The binder covers a mixed surface on its target, a bacterial luciferase domain-containing protein. A loop presents leucines and exposed backbone, neighboring strands carry charged and aromatic side chains, and a helical lysine sits at one edge. The binder, a 65-residue minibinder, meets this surface with its second and third helices and the loop between them.

Target sequence: MSVKGAQVRITQSVTSWAGVTVQPHRFGGVEYVIGKREVGHIHGDHMVDIPFPKKVRDVLVAEGRAQPHHLLPETGWISFYLWQEEDVENAIALFRESYKIAQKQKSKSLEV

Starting binder: SAERERMIKRLYEIANEGAKKGLSFEEVKKLINQALKEEYPDDDPDQEVVKVAEDLLVIYAILHQ

In silico complex, binder last:
Amino acid sequence: MSVKGAQVRITQSVTSWAGVTVQPHRFGGVEYVIGKREVGHIHGDHMVDIPFPKKVRDVLVAEGRAQPHHLLPETGWISFYLWQEEDVENAIALFRESYKIAQKQKSKSLEV
Amino acid sequence: SAERERMIKRLYEIANEGAKKGLSFEEVKKLINQALKEEYPDDDPDQEVVKVAEDLLVIYAILHQ
């Protein structure tokens, strides 16, 4: 499973969002952060891992939009695999949902 | 925080004791996930704790293939 160029394309989209920076992730991947909160990360062109509150994760899994995280199924993290072209946009949509949650938390911290 | 540091130490202990006892990857994965569920039953997990948990499981899988 992989979609050629997915890491570059997803990174271009996600880093265009206000406040998002990129850091290395193990095995040649990258992670996207806002402040100190990770929005999620990508492993090459083949899968993404994204944090959510458990209730949001449960909804996403029930809707068939993601699977429980491949190592940490008892958390709110999801795994989403890139099999075909439209999965790139589906992954970006998932990152955007995580970004919205992280953005709210950043706004609260800055009001101090 | 003190709670973060205690949880990280607990995760290292689970992995280290698992290695000493010869536990399989699946057994250690189950123990680590159980510990996370106990600490974070309804809340978003502390992301530093989650990163340590993921890294320990990756390392354990590599060492016990």

All structures here are predicted, and every effect is computed from the modelled interface rather than measured. Mutations are always in the binder, and each mutant is compared with the parent sequence, meaning the best design so far.

The first mutant combines Asn33Thr, Val50Pro and Glu54Asp. Asn33, in helix 2, hydrogen-bonds to the backbone of target Leu71 and Glu74. In helix 3, Val50 rests on target Trp77, while Glu54 pairs with target Arg26 and hydrogen-bonds to His69. The calculation strongly disfavors the set and gives no reliable placement. Proline may distort the helix, and shorter side chains may miss their partners.

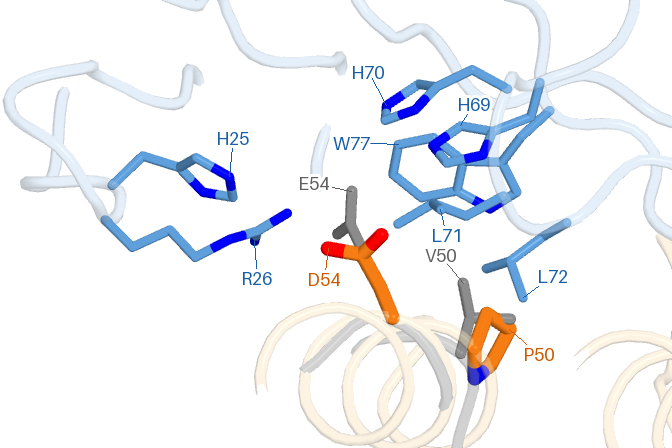
Glu54Asp and Val50Pro on the parent's pose near target Arg26, His69 and Trp77, with old side chains gray, new ones orange and target residues blue. In every panel, a dashed line is a polar contact in that particular model; the description keeps to bonds found in a majority of the models.

Lys29Arg and Lys37Leu both alter helix 2. Lys29 lies against target Leu71 and bonds to the backbone of His70, and Lys37 forms a salt bridge with target Glu74. Binding is predicted to be much weaker. Arg29 keeps only the Leu71 contact, and Leu37 merely grazes the target. Losing the charge opposite Glu74 may contribute.

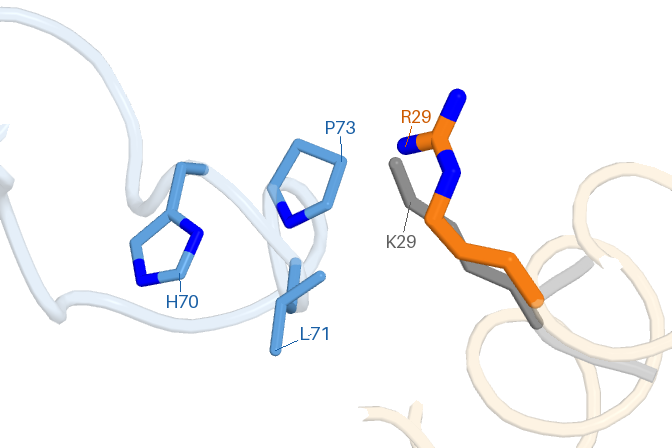
Lys29Arg beside target His70, Leu71 and Pro73.

Lys29Met changes the same lysine, together with Pro41Ala in the binder loop, where proline just brushes target Lys54. This mutant is predicted to bind better and becomes the parent sequence. Met29 keeps the Leu71 contact without the His70 bond. The backbones of Ala41 and Asp43 now hydrogen-bond to target Lys54, and Asp44 bonds to that lysine's backbone. A loop freed from proline may settle more closely, and methionine suits a leucine neighbor, but the contributions cannot be separated.

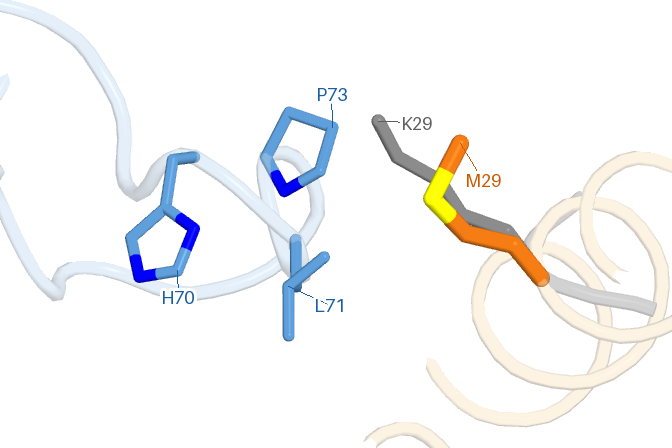
Lys29Met beside target His70, Leu71 and Pro73.

Met7Phe and Tyr12Lys in helix 1 join Ala61Gly in helix 3, all at positions without steady target contact. The calculation favors them, and all three are carried forward. The new residues make no steady contact either, so the interface does not explain the gain.

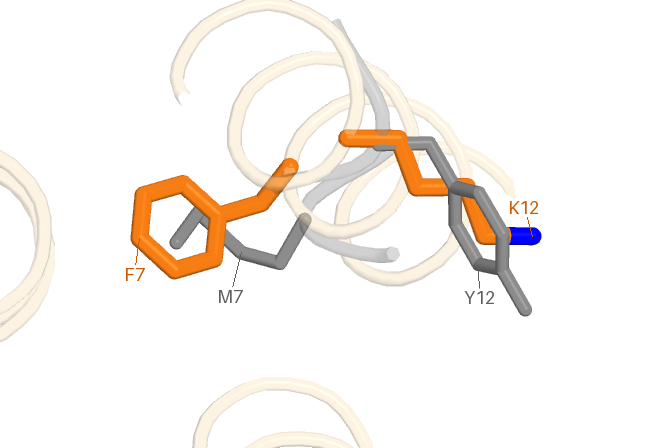
Met7Phe and Tyr12Lys, with no target residue near enough to draw.

Next come Leu36Asn and Leu57Ala. Leu36, in helix 2, lightly touches target Leu72, Glu74 and Thr75, while Leu57, in helix 3, lies against target Leu71 and Leu72. The pair is predicted to weaken binding greatly. The binder shifts, Ala57 reaches only Leu71, and Asn33 loses its backbone bonds. Removing this much hydrophobic bulk probably undermines the seat for the target loop.

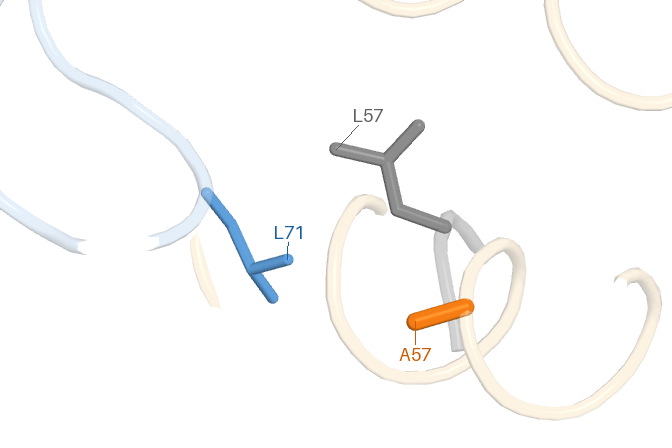
Leu57Ala beside target Leu71, with the old binder laid onto the new pose.

Leu36Lys revisits that leucine, alongside Asp42Glu, a loop position that skims target Lys54. Predicted binding is far worse, and the binder's position becomes uncertain. Since Leu36 makes so little target contact, it may serve to support the binder's own helices, a role poorly suited to a charge.

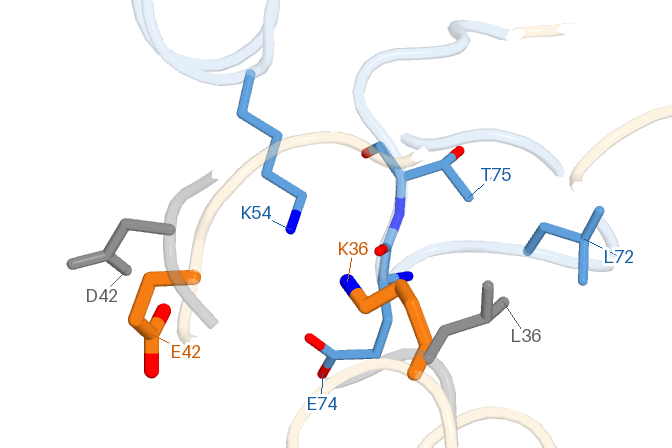
Leu36Lys and Asp42Glu on the parent's pose near target Lys54, Leu72, Glu74 and Thr75.

Asp44Ile and Asp46Asn both fall in the loop. Asp44 touches target Pro53 and bonds to the Lys54 backbone, whereas Asp46 has no steady partner. The mutant is heavily disfavored by the calculation. Ile44 meets target Pro51, Phe52 and Pro53, but its side chain cannot hydrogen-bond. Ala41 and Asp43 also lose their bonds to Lys54, although Asp42 gains one. Added nonpolar contact seems a poor substitute for the polar network.

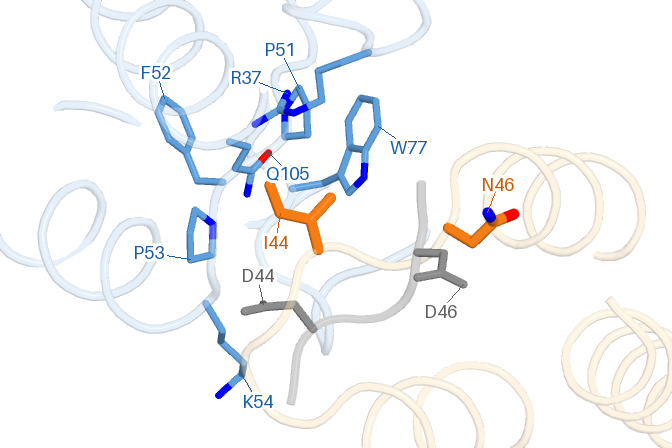
Asp44Ile and Asp46Asn near target Pro51, Phe52, Pro53 and Lys54.

Asn33Gln and Asp44Phe replace two residues that bond to target backbone, at Leu71 and Glu74 and at Lys54 respectively. The mutant is predicted to bind far worse, with no dependable arrangement of the chains. Glutamine may overshoot the asparagine's partners, and phenylalanine has no polar group to offer.

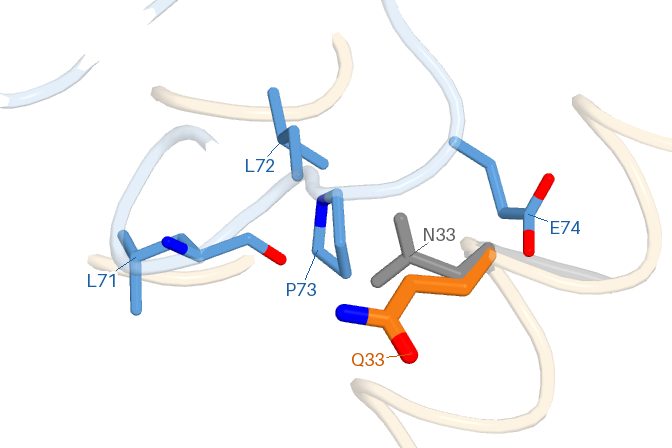
Asn33Gln on the parent's pose beside target Leu71 through Glu74.

Phe25Lys changes a helix 2 contact with target Leu71, and Asp43Glu changes a residue whose backbone bonds to target Lys54. Predicted binding is about the same, and the parent sequence stays. Lys25 only grazes Leu71, suggesting the ring is dispensable. Glu43 keeps the bond, which needs no particular side chain.

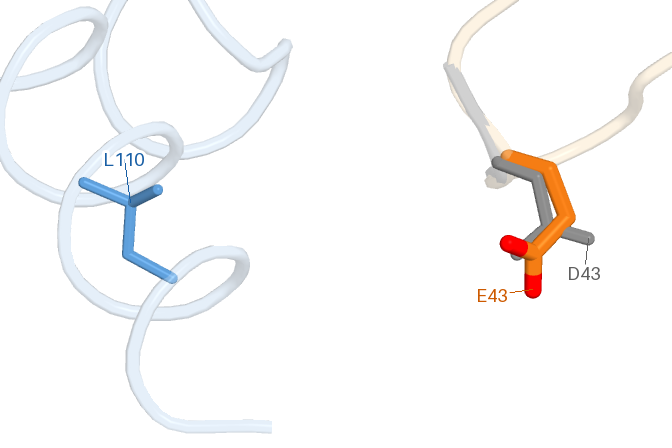
Asp43Glu near target Leu110.

Asn33Asp, Ala41Glu and Val50Thr alter residues that meet the target's Leu71–Glu74 stretch, Lys54, and Thr75 and Trp77, respectively. The calculation disfavors them sharply and cannot settle on a binding mode. Aspartate lacks asparagine's hydrogen-bond donor and would bring negative charge near target Glu74, one possible cause among the three changes.

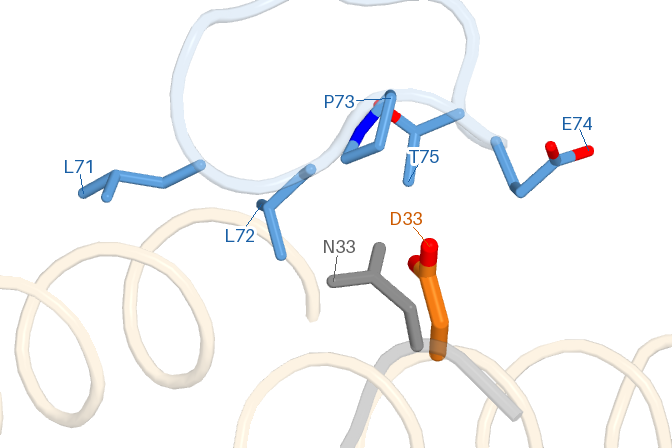
Asn33Asp beside target Leu71 through Thr75.

Ala41Tyr comes with Gln47Thr and Glu54His. Ala41 bonds to target Lys54, Gln47 in helix 3 bonds to the target Glu38 backbone and touches Trp77, and Glu54 engages target Arg26 and His69. These mutations are predicted to weaken binding. Tyr41 keeps its backbone bond and His54 moves against target Phe27. Thr47, however, loses steady contact, and binder Lys51 trades its salt bridge with target Glu38 for a place near the like-charged Arg26. Those changes plausibly account for the decline.

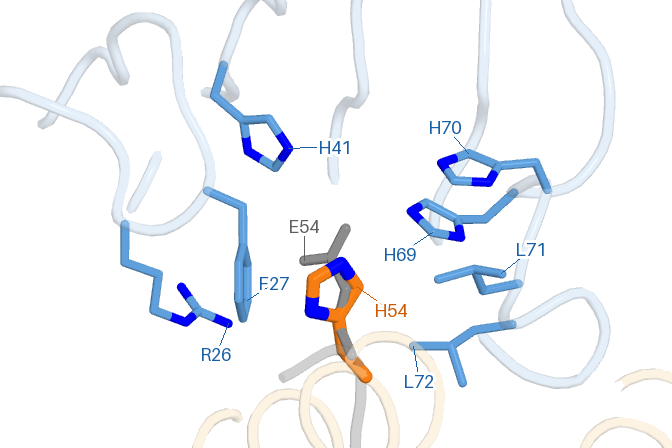
Glu54His among target Arg26, Phe27, His41 and His69.

Leu36Met, Val50Tyr and Glu54Ala change the light contact with the target loop, the valine on target Thr75 and Trp77, and the partner of target Arg26. Much weaker binding is predicted. Met36 brushes only Thr75, and Ala54 makes little contact. Tyr50 keeps the valine's partners, but Gln47 leaves Trp77. Crowding at 50 or a gap at 54 could be responsible.

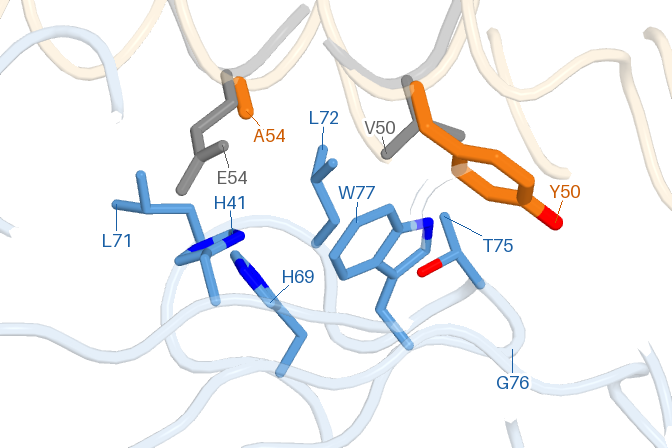
Glu54Ala and Val50Tyr near target His69, Leu72, Thr75 and Trp77.

Phe25Arg replaces the ring against target Leu71, while Asp46Gly removes a side chain with no steady partner. The calculation is essentially indifferent, so neither is kept. Arg25 scarcely reaches Leu71 and Gly46 remains out of contact, again suggesting latitude at position 25.

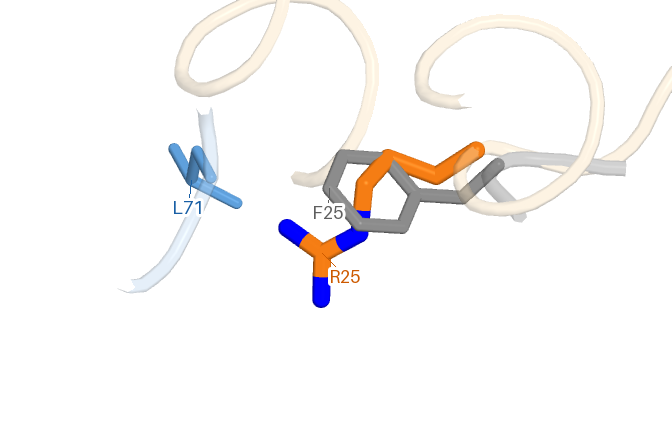
Phe25Arg beside target Leu71.

Leu36Val shortens the leucine near the target loop, and Gln47Leu replaces the amide bonded to the target Glu38 backbone. This mutant is predicted to bind much worse. Leu47 lies against target Arg37 and Pro51 with no hydrogen bond, Val36 makes only faint contact, and Asn33 loses its bond to target Glu74. Losing backbone anchors on both helices is a likely explanation.

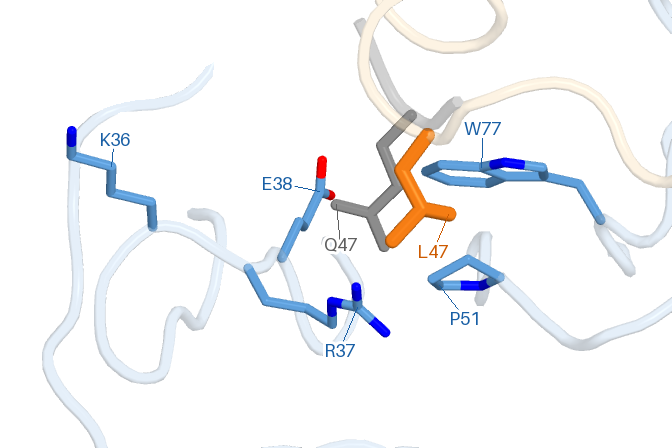
Gln47Leu near target Arg37, Glu38, Pro51 and Trp77.

Lys37Arg and Pro45Ser alter a lysine resting on target Glu74 and a loop proline that skims target Lys54 and Thr75. The pair is disfavored by the calculation, even though Arg37 forms a salt bridge with Glu74. Ser45 stays peripheral, and the backbone bond to Lys54 passes from Ala41 to Tyr40. The contacts offer no clear reason, though serine may loosen the loop.

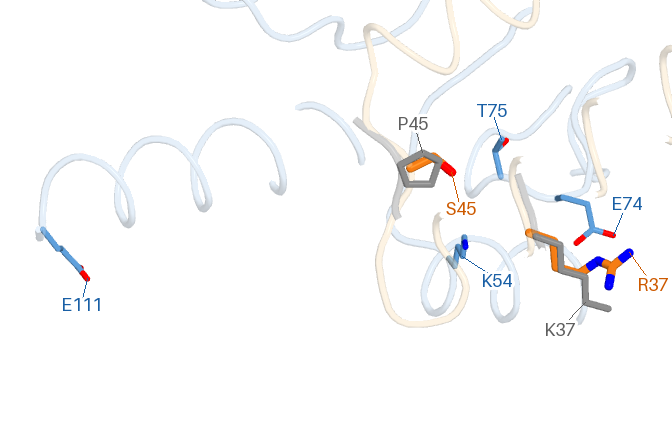
Pro45Ser and Lys37Arg near target Lys54, Glu74 and Thr75.

Asp46His changes the noncontacting loop position, and Glu54Tyr replaces the partner of target Arg26 and His69. Predicted binding is practically unchanged, and the parent sequence stands. Tyr54 fits against target Phe27, His69 and Leu71 and hydrogen-bonds to target His43. These contacts, and relief from the like charge of nearby target Asp49, may offset the lost salt bridge.

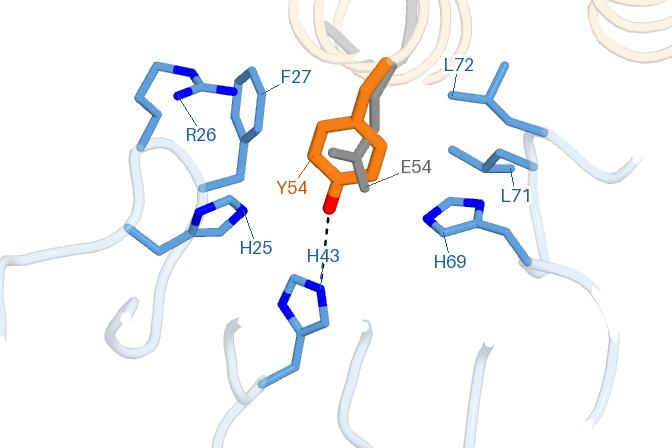
Glu54Tyr among target Arg26, Phe27, His43, His69 and Leu71.

Leu36Lys, at the edge of the target loop, now accompanies Ile62Leu, where helix 3 meets target Phe27. The calculation strongly disfavors the mutant and yields no trustworthy complex. Lys36 is the likelier cause, since its earlier pairing fared the same way, but neither mutation is tested alone.

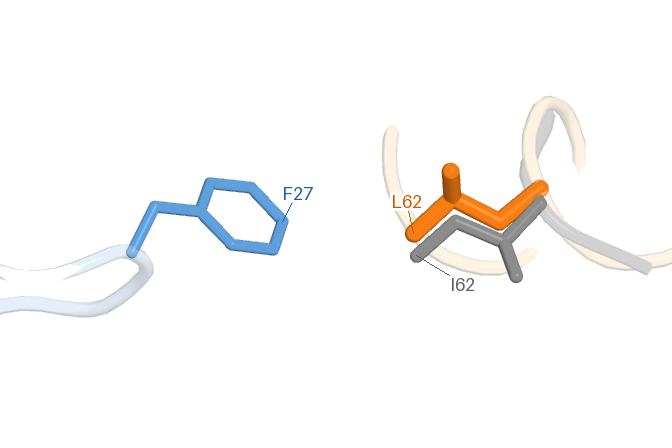
Ile62Leu on the parent's pose beside target Phe27.

Asn33Trp, Lys51Asn and Glu54Trp replace the amide bonded to the target loop and the salt-bridge partners of target Glu38 and Arg26. Binding is predicted to weaken greatly. Trp33 keeps the bond to Leu71 but not to Glu74, Asn51 bonds to Arg26, and Trp54 contacts target Phe27, His41, His69 and Leu72. The new aromatic surface apparently cannot repay the lost polar interactions.

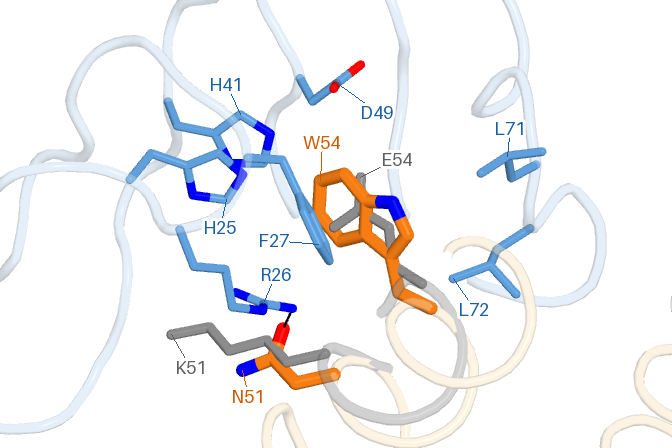
Glu54Trp and Lys51Asn near target Arg26, Phe27, His41 and Leu72.

The best design overall carries Met7Phe, Tyr12Lys, Lys29Met, Pro41Ala and Ala61Gly. It is predicted to bind far better than the start, with a confidently modelled interface.

Final binder: SAERERFIKRLKEIANEGAKKGLSFEEVMKLINQALKEEYADDDPDQEVVKVAEDLLVIYGILHQ

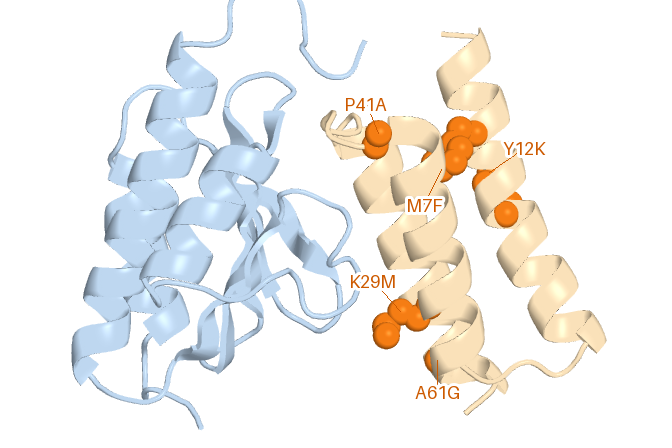
The final complex, with the target pale blue, the binder pale orange and side chains that differ from the start as orange spheres.

The predictions favor a binder that combines hydrophobic cover with hydrogen bonds to the target's exposed backbone, although no mutation was tested in isolation. Nonpolar Met29, Ala53 and Leu57 cover target Leu71 and Leu72, compact Val50 meets Thr75 and Trp77, and Val58 and Ile62 meet Phe27. Polar Asn33, Asp44 and Gln47 reach the target backbone at Leu71 and Glu74, Lys54, and Glu38, respectively, while the loop backbone at Ala41 and Asp43 also holds target Lys54. Lys51 and Asp55 complement the charges of target Glu38 and Arg26, and position 54 accepts glutamate or tyrosine. Positions 25, 43 and 46 tolerate some variation.

The calculation argues against replacing Asn33 or Leu36, since every mutant doing so is strongly disfavored. It also discourages hydrophobic side chains at 44 or 47, trimming Leu57, and placing proline within helix 3.